# Reading a C1QL minibinder, one substitution at a time

The starting design is a 63-residue minibinder whose three helices sit against strands and loops of C1QL, a protein from Pteriomorphia. All structures and binding changes here come from computation, and none has been measured.

Target sequence: MQKGHKTPIYKDIERVNIAVKHGIKANSPFRKARLLMPSNNAFAEGVIAFYAYMSKSELNPGAHHTLIYDVTKTNAGHGYKEATGIFTAPTEGIYVFIWVTRIWTDAHSTKLMINTDIYGATFIRASVANDNSVSGTVVAYVRKGDSIFMRTHSIFAGNGNIESNYLGPTSFSGWLLQ

Starting binder: MRLPADEYARRKLEQALESPEFAGFDPEADETDEAVDSDTPLGRRTRRARALYEEALREYRAQ

A model of the two together, with the target as the first chain:
């Protein structure tokens, strides 16, 4: 997916522009596709989606520990709070949630929570001085105001770090399907 | 070859769970936050099991 906010550079955006600059009005029955606006734009009505990740590794987290993904890259609908790691559903519907947990050495078990109930889980091991990644997916009916978040297992804290860096972030995302 | 710390601690917990106070308890069961935090036999056993697992991890690390 394009992000490219580091170097503005760019170029833009010309492709669609070709049609825009050379002929805003279409003389054919086909209309130009609407340009998708990426940020919290008024034209993204109805879109609810978030993507967040950890800016750095979390060192040897304990049991029953809420994971906080402190960098937010997408937050249409403003349901995700990076300070707490909690997505609060702005509207009810069927949602998809996806997470990626990368670890350095040993093992961790994580749960996807909706309010106080467990909806999904992943478990992963890595050998000494090695890393590994696992991804989980949950599709669930969610009510307005429900809290969705990730935490470690209530008994098996695991051992080692939950790893996150430029080679591969530990992340949490979701979107309203309908 | 030495077991990873998590696996060592799980095995130590399994031994501890053989005592009668844990009869019928399953540490692999999915527990809701409400059950884990409750003042019930299940909640107390869950928190005790967590403490035993964590102690085994500390023992492993001290070796």
């Amino acid at each position: 997916m394009q992000k490219g906010h580091k170097t503005p550079i760019y170029k833009d955006i010309e492709r669609v522009n070709i049609a825009v600059k050379h002929g805003i009005k279409a003389n054919s029955p086909f209309r130009k596709a609407r340009l998708l606006m990426p940020s919290n734009n008024a034209f993204a009505e109805g879109v609810i989606a978030f993507y967040a990740y950890m800016s750095k590794s979390e060192l040897n987290p304990g049991a029953h520990h809420t994971l906080i993904y402190d960098v937010t890259k997408t937050n249409a609908g403003h349901g995700y709070k990076e300070a707490t790691g909690i997505f609060t559903a702005p509207t009810e519907g069927i949602y998809v949630f996806i997470w990626v947990t990368r670890i350095w050495t040993d093992a961790h078990s994580t749960k996807l929570m909706i309010n106080t109930d467990i909806y999904g889980a992943t478990f992963i091991r890595a050998s000494v001085a090695n890393d590994n990644s696992v991804s989980g997916t949950v599709v669930a009916y969610v009510r307005k105001g429900d809290s969705i978040f990730m935490r470690t297992h209530s008994i098996f804290a695991g051992n080692g770090n939950i790893e996150s860096n430029y080679l591969g972030p530990t992340s949490f995302s979701g979107w309203l399907l309908q | 070859m030495r077991l990873p710390a998590d696996e060592y601690a799980r095995r130590k917990l399994e031994q501890a769970l053989e005592s009668p106070e844990f009869a019928g308890f399953d540490p692999e069961a999915d527990e809701t936050d409400e059950a884990v935090d409750s003042d019930t036999p299940l909640g107390r056993r869950t928190r005790r099991a967590r403490a035993l697992y964590e102690e085994a991890l500390r023992e492993y690390r001290a070796q």

The binder's first helix lies by the target's D106 and R125, its second reaches K111, T116 and R151, and its third follows the target loop from S154 to N159. Each variant is compared with the incumbent, the best design so far.

## P4D

Would the P4D variant lose its grip on the target?

Result: No, its predicted grip stays about the same.

The binder's loop proline only grazes the target's D106. Aspartate forms a salt bridge with the target's R125, as the binder's E7 now does too, but it also brings its negative charge close to D106. Attraction and repulsion may cancel, and the starting design stays.

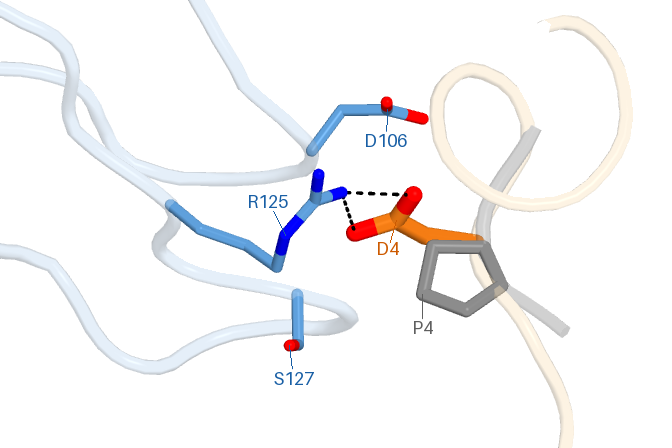
P4D beside the target's D106, R125 and S127, with the old side chain gray, the new one orange and target residues blue. Throughout, dashed lines are the polar contacts of just the one model drawn; the text counts only contacts that most of the models share.

## E7I

Is the E7I variant better, worse or a tie?

Result: Better, by prediction.

In the first helix, glutamate hardly reaches the target's R125, whereas isoleucine rests against it. Arginine has a hydrocarbon stem as well as a charged tip, which may explain why a nonpolar neighbor suits it. E7I becomes the incumbent.

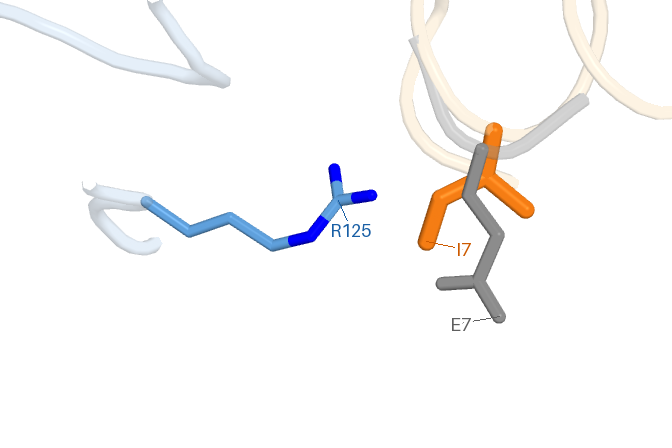
E7I with the target's R125.

## P27L

How does P27L change binding?

Result: It sharply erodes predicted binding.

This loop proline lies against the target's F156. Leucine touches both I155 and F156, but the binder's E28 loses its own contact with F156. Proline's rigidity may be what holds the loop in a useful shape.

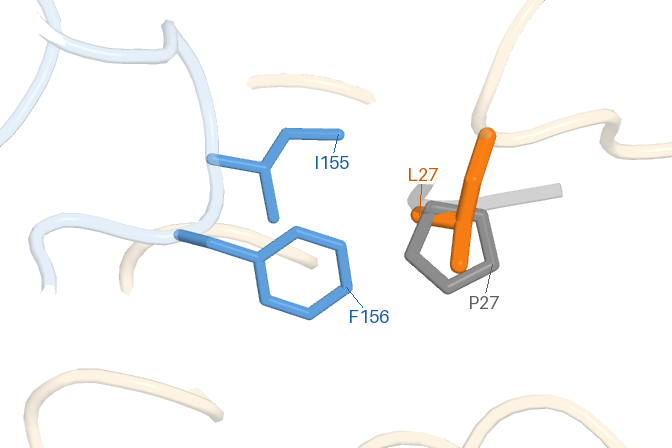
P27L with the target's I155 and F156.

## P4D alongside I7

Would P4D loosen the grip of the E7I incumbent?

Result: Yes, the modelled grip loosens.

Aspartate again replaces a glancing contact with a salt bridge to the target's R125 and an awkward approach to D106. This time binder position 7 cannot add a salt bridge, perhaps leaving the repulsion less well offset. The same substitution can fare differently as its neighbors change.

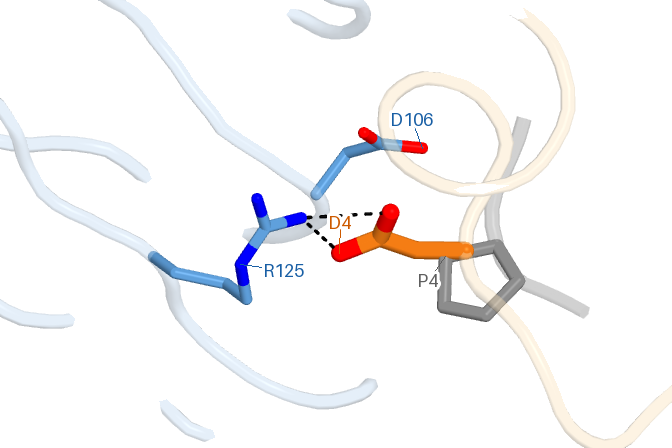
P4D with the target's D106 and R125.

## E31Q

Does E31Q rate as better, worse or a tie?

Result: A predicted tie.

Glutamate and glutamine at this second-helix position both hydrogen-bond to the target's R151 through the binder's backbone. The side chain's charge seems to matter little, and the incumbent stays.

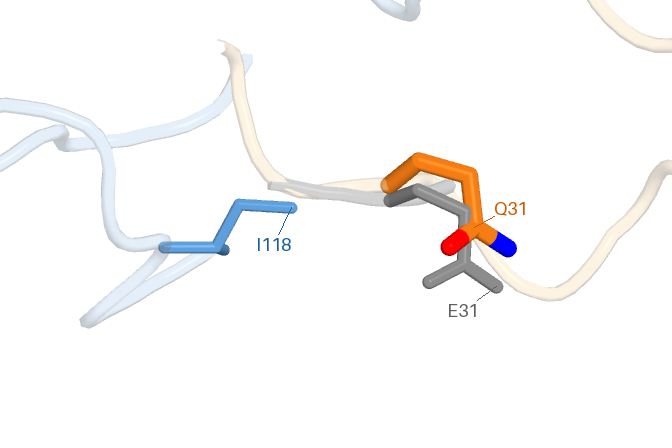
E31Q with the target's I118.

## T46F

What does T46F do to binding?

Result: Computed binding falls steeply.

Threonine in the third helix touches the target's I155. Phenylalanine does too, but the binder's D30 loses contact with the target's I118. The bulky ring may shift how the binder sits.

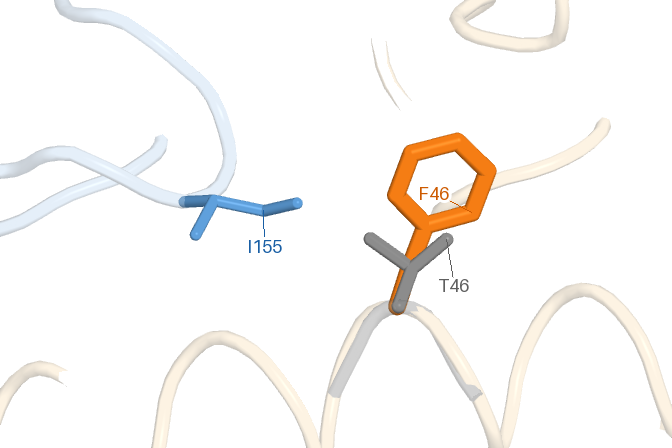
T46F with the target's I155, the old binder overlaid on the new pose.

## E28V

Would E28V cost the binder some grip?

Result: Yes, its predicted grip becomes far weaker.

The loop glutamate leans on the target's F156. Valine might seem a natural partner for an aromatic ring, yet the variant has no reliable placement on the target. A short, branched side chain may fit this loop poorly.

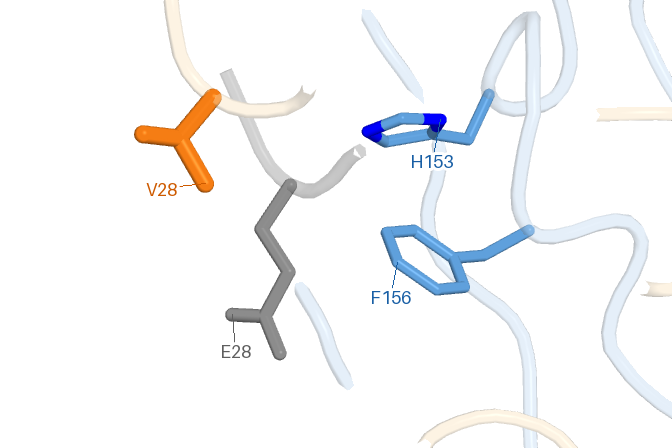
E28V with the target's H153 and F156.

## D6H

Better, worse or a tie for D6H?

Result: Worse, as modelled.

The first-helix aspartate sits near the target's like-charged D106 but forms a salt bridge with R125. Histidine keeps the backbone hydrogen bond to D106 and adds another bond to it, while giving up the salt bridge. The binder's I7 also leaves R125. Those losses probably outweigh the relief from repulsion.

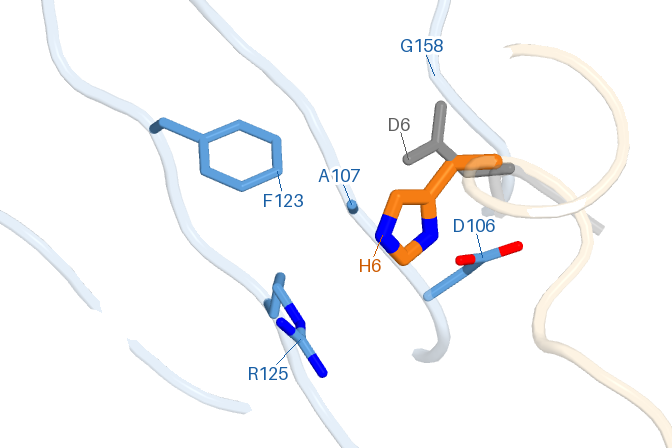
D6H among the target's D106, A107, F123, R125 and G158.

## D37H

How does D37H affect binding?

Result: It greatly weakens predicted binding.

Both side chains at this loop position merely brush the target's H64. Elsewhere, the binder's D33 gains a hydrogen bond to H64, and its E34 loses touch with the target's T116. These modest changes do not explain so large a drop.

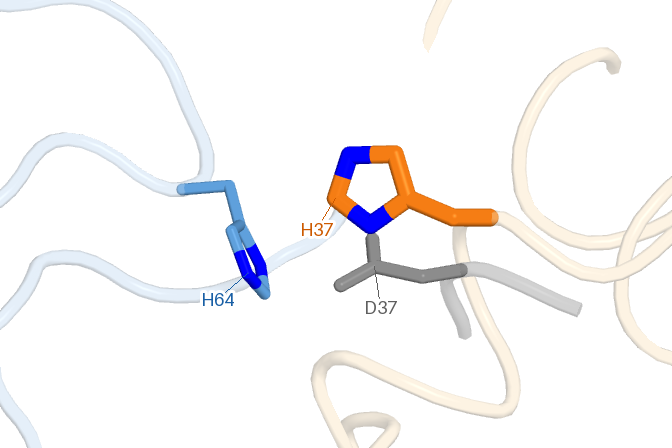
D37H with the target's H64.

## D33R

Would the D33R variant hold the target less tightly?

Result: Yes, far less tightly in the prediction.

This second-helix aspartate forms a salt bridge with the target's R151 and lies against T116, with a hydrogen bond between their backbones. With arginine, the binding position becomes uncertain. Putting a long, positive side chain near R151 probably turns attraction into repulsion.

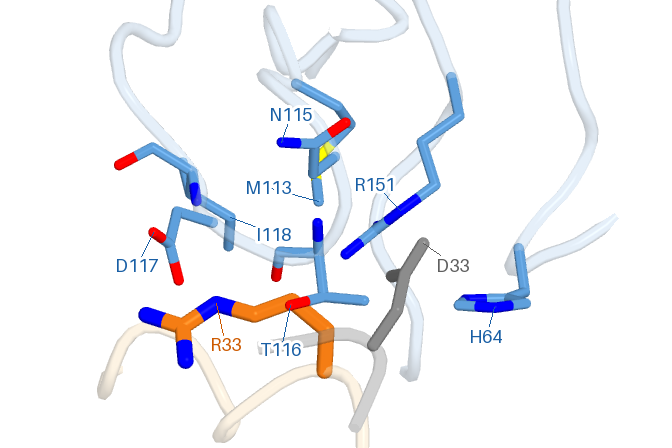
D33R near the target's H64, T116, I118 and R151.

## R10Y

Where does R10Y land: better, worse or a tie?

Result: Far worse, by computation.

Arginine in the first helix rests on the target's F156, despite being near the positive R125. Tyrosine removes that charge conflict, yet no convincing complex emerges. Arginine's flexibility, or the attraction between its charge and an aromatic ring, may matter more.

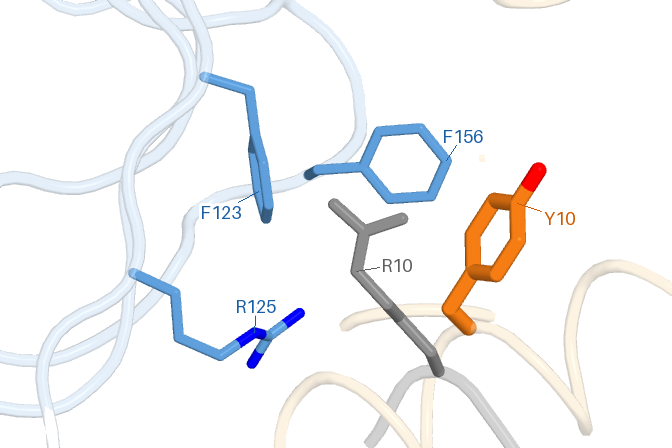
R10Y with the target's F123, R125 and F156.

## Y53W

What happens to binding with Y53W?

Result: Predicted binding suffers badly.

The third-helix tyrosine covers the target's I155, F156 and A157 and hydrogen-bonds to the backbone of G158. Tryptophan lets go of I155 and bonds to A157's backbone instead. Although the binder's L57 gains contact with A157, its first helix loses a hydrogen bond to D106 and the contact between I7 and R125. The larger ring may nudge that helix away.

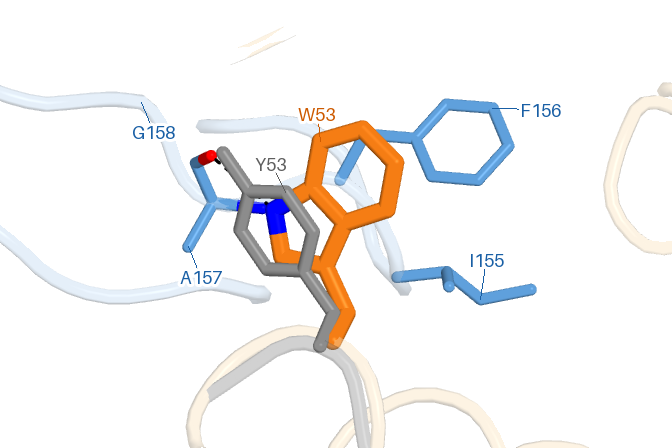
Y53W with the target's I155, F156, A157 and G158.

## L13Q

Would L13Q loosen the binder's hold?

Result: Yes, the computed hold is much looser.

Leucine in the first helix gives the target's F156 a hydrophobic partner. Glutamine leaves the binder without a dependable docking position, plausibly because a polar amide is a poor match for this oily patch.

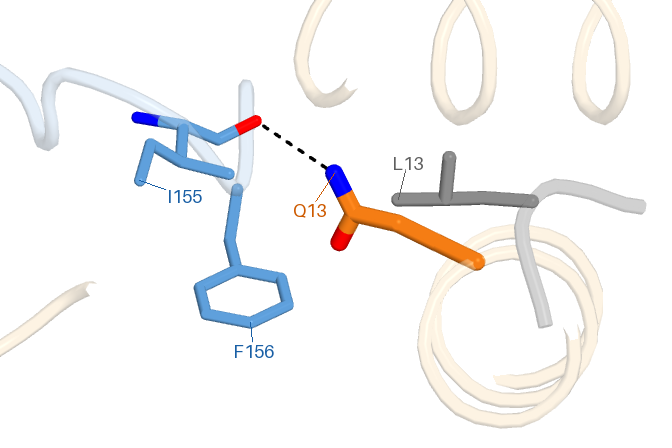
L13Q with the target's I155 and F156.

## A49L

Is A49L better, worse or a tie?

Result: It is predicted to be far worse.

The third-helix alanine already touches the target's I155. With leucine, the two proteins have no trustworthy arrangement. Both side chains are nonpolar, so lack of room is the likely problem.

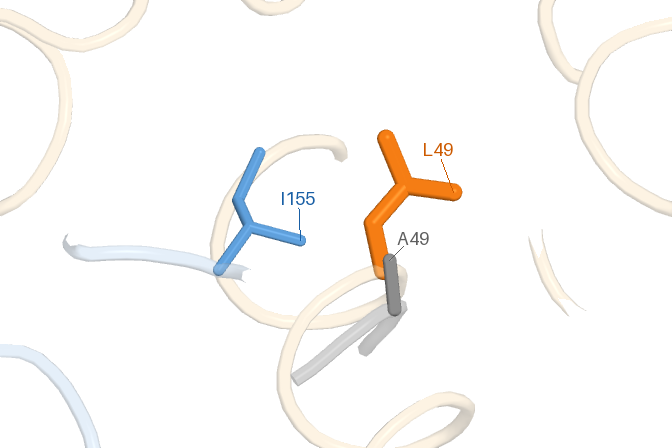
A49L with the target's I155.

## E34A

How does E34A alter binding?

Result: It boosts predicted binding.

The second-helix glutamate presses against the target's T116, while alanine only skims T116, I118 and R151. The binder's D33 leaves T116, meets I118 and hydrogen-bonds to H153, and its R50 gives up a bond to the backbone of the target's S154. Trimming the side chain may let the helix settle more favorably. E34A joins E7I in the incumbent.

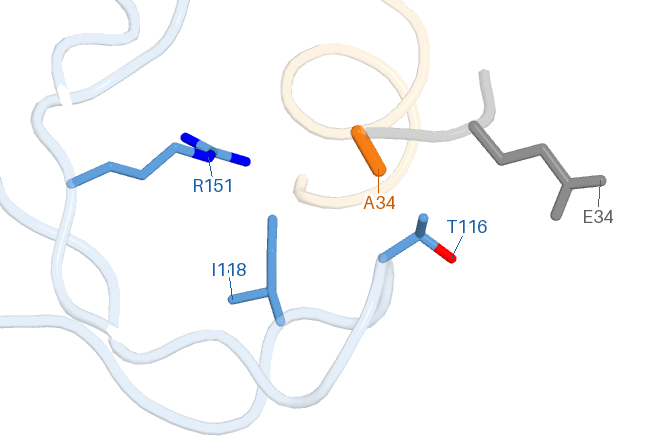
E34A with the target's T116, I118 and R151, the old binder overlaid on the new pose.

## E28K

Would the E28K variant lose grip?

Result: Yes, its modelled grip loosens greatly.

Lysine scarcely reaches the target's F156, where the loop glutamate made contact, and the binder's D33 loses its hold on the target's S154. Since valine also fares badly here, glutamate's particular combination of reach and charge may be what counts.

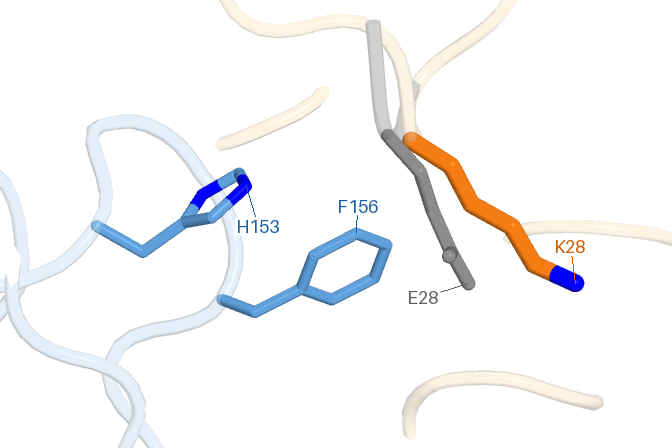
E28K with the target's H153 and F156.

## What C1QL wants from a binder

The best design carries E7I and E34A. It is predicted to bind far better than the start, with a confidently modelled interface.

Final binder: MRLPADIYARRKLEQALESPEFAGFDPEADETDAAVDSDTPLGRRTRRARALYEEALREYRAQ

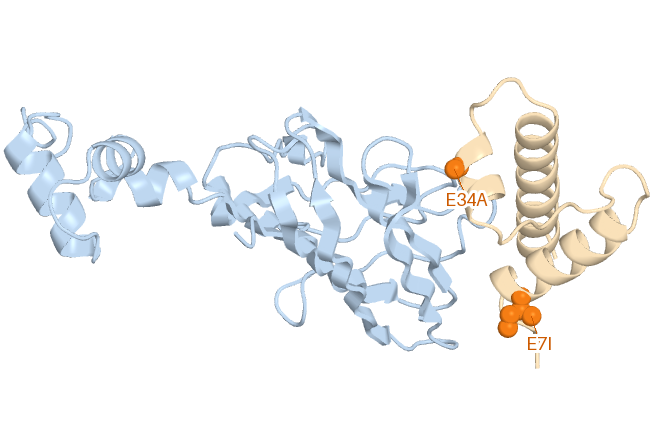
The final complex, with the target pale blue, the binder pale orange and the side chains that differ from the start as orange spheres.

The predictions favor a close fit around the target's I155 and F156. On the binder, that means small side chains at T46 and A49, a hydrophobic L13, and a tyrosine at 53 that reaches the backbone of the target's G158. R10, P27 and E28 complete the surroundings of F156 and are best retained.

Beyond that patch, the predictions favor acidic binder residues facing the target's positive ones: D6 with R125, D33 with R151, and the untested D30 with K111. Nonpolar I7 suits R125 too, and a small A34 appears to help D33 reach the target's H153 and S154. Binder position 31 accepts glutamate or glutamine.

The changes to avoid, on these predictions, are extra bulk near the target's I155, a polar residue at binder position 13, a positive one at 33, histidine at 6 or 37, and aspartate at 4 once I7 is present.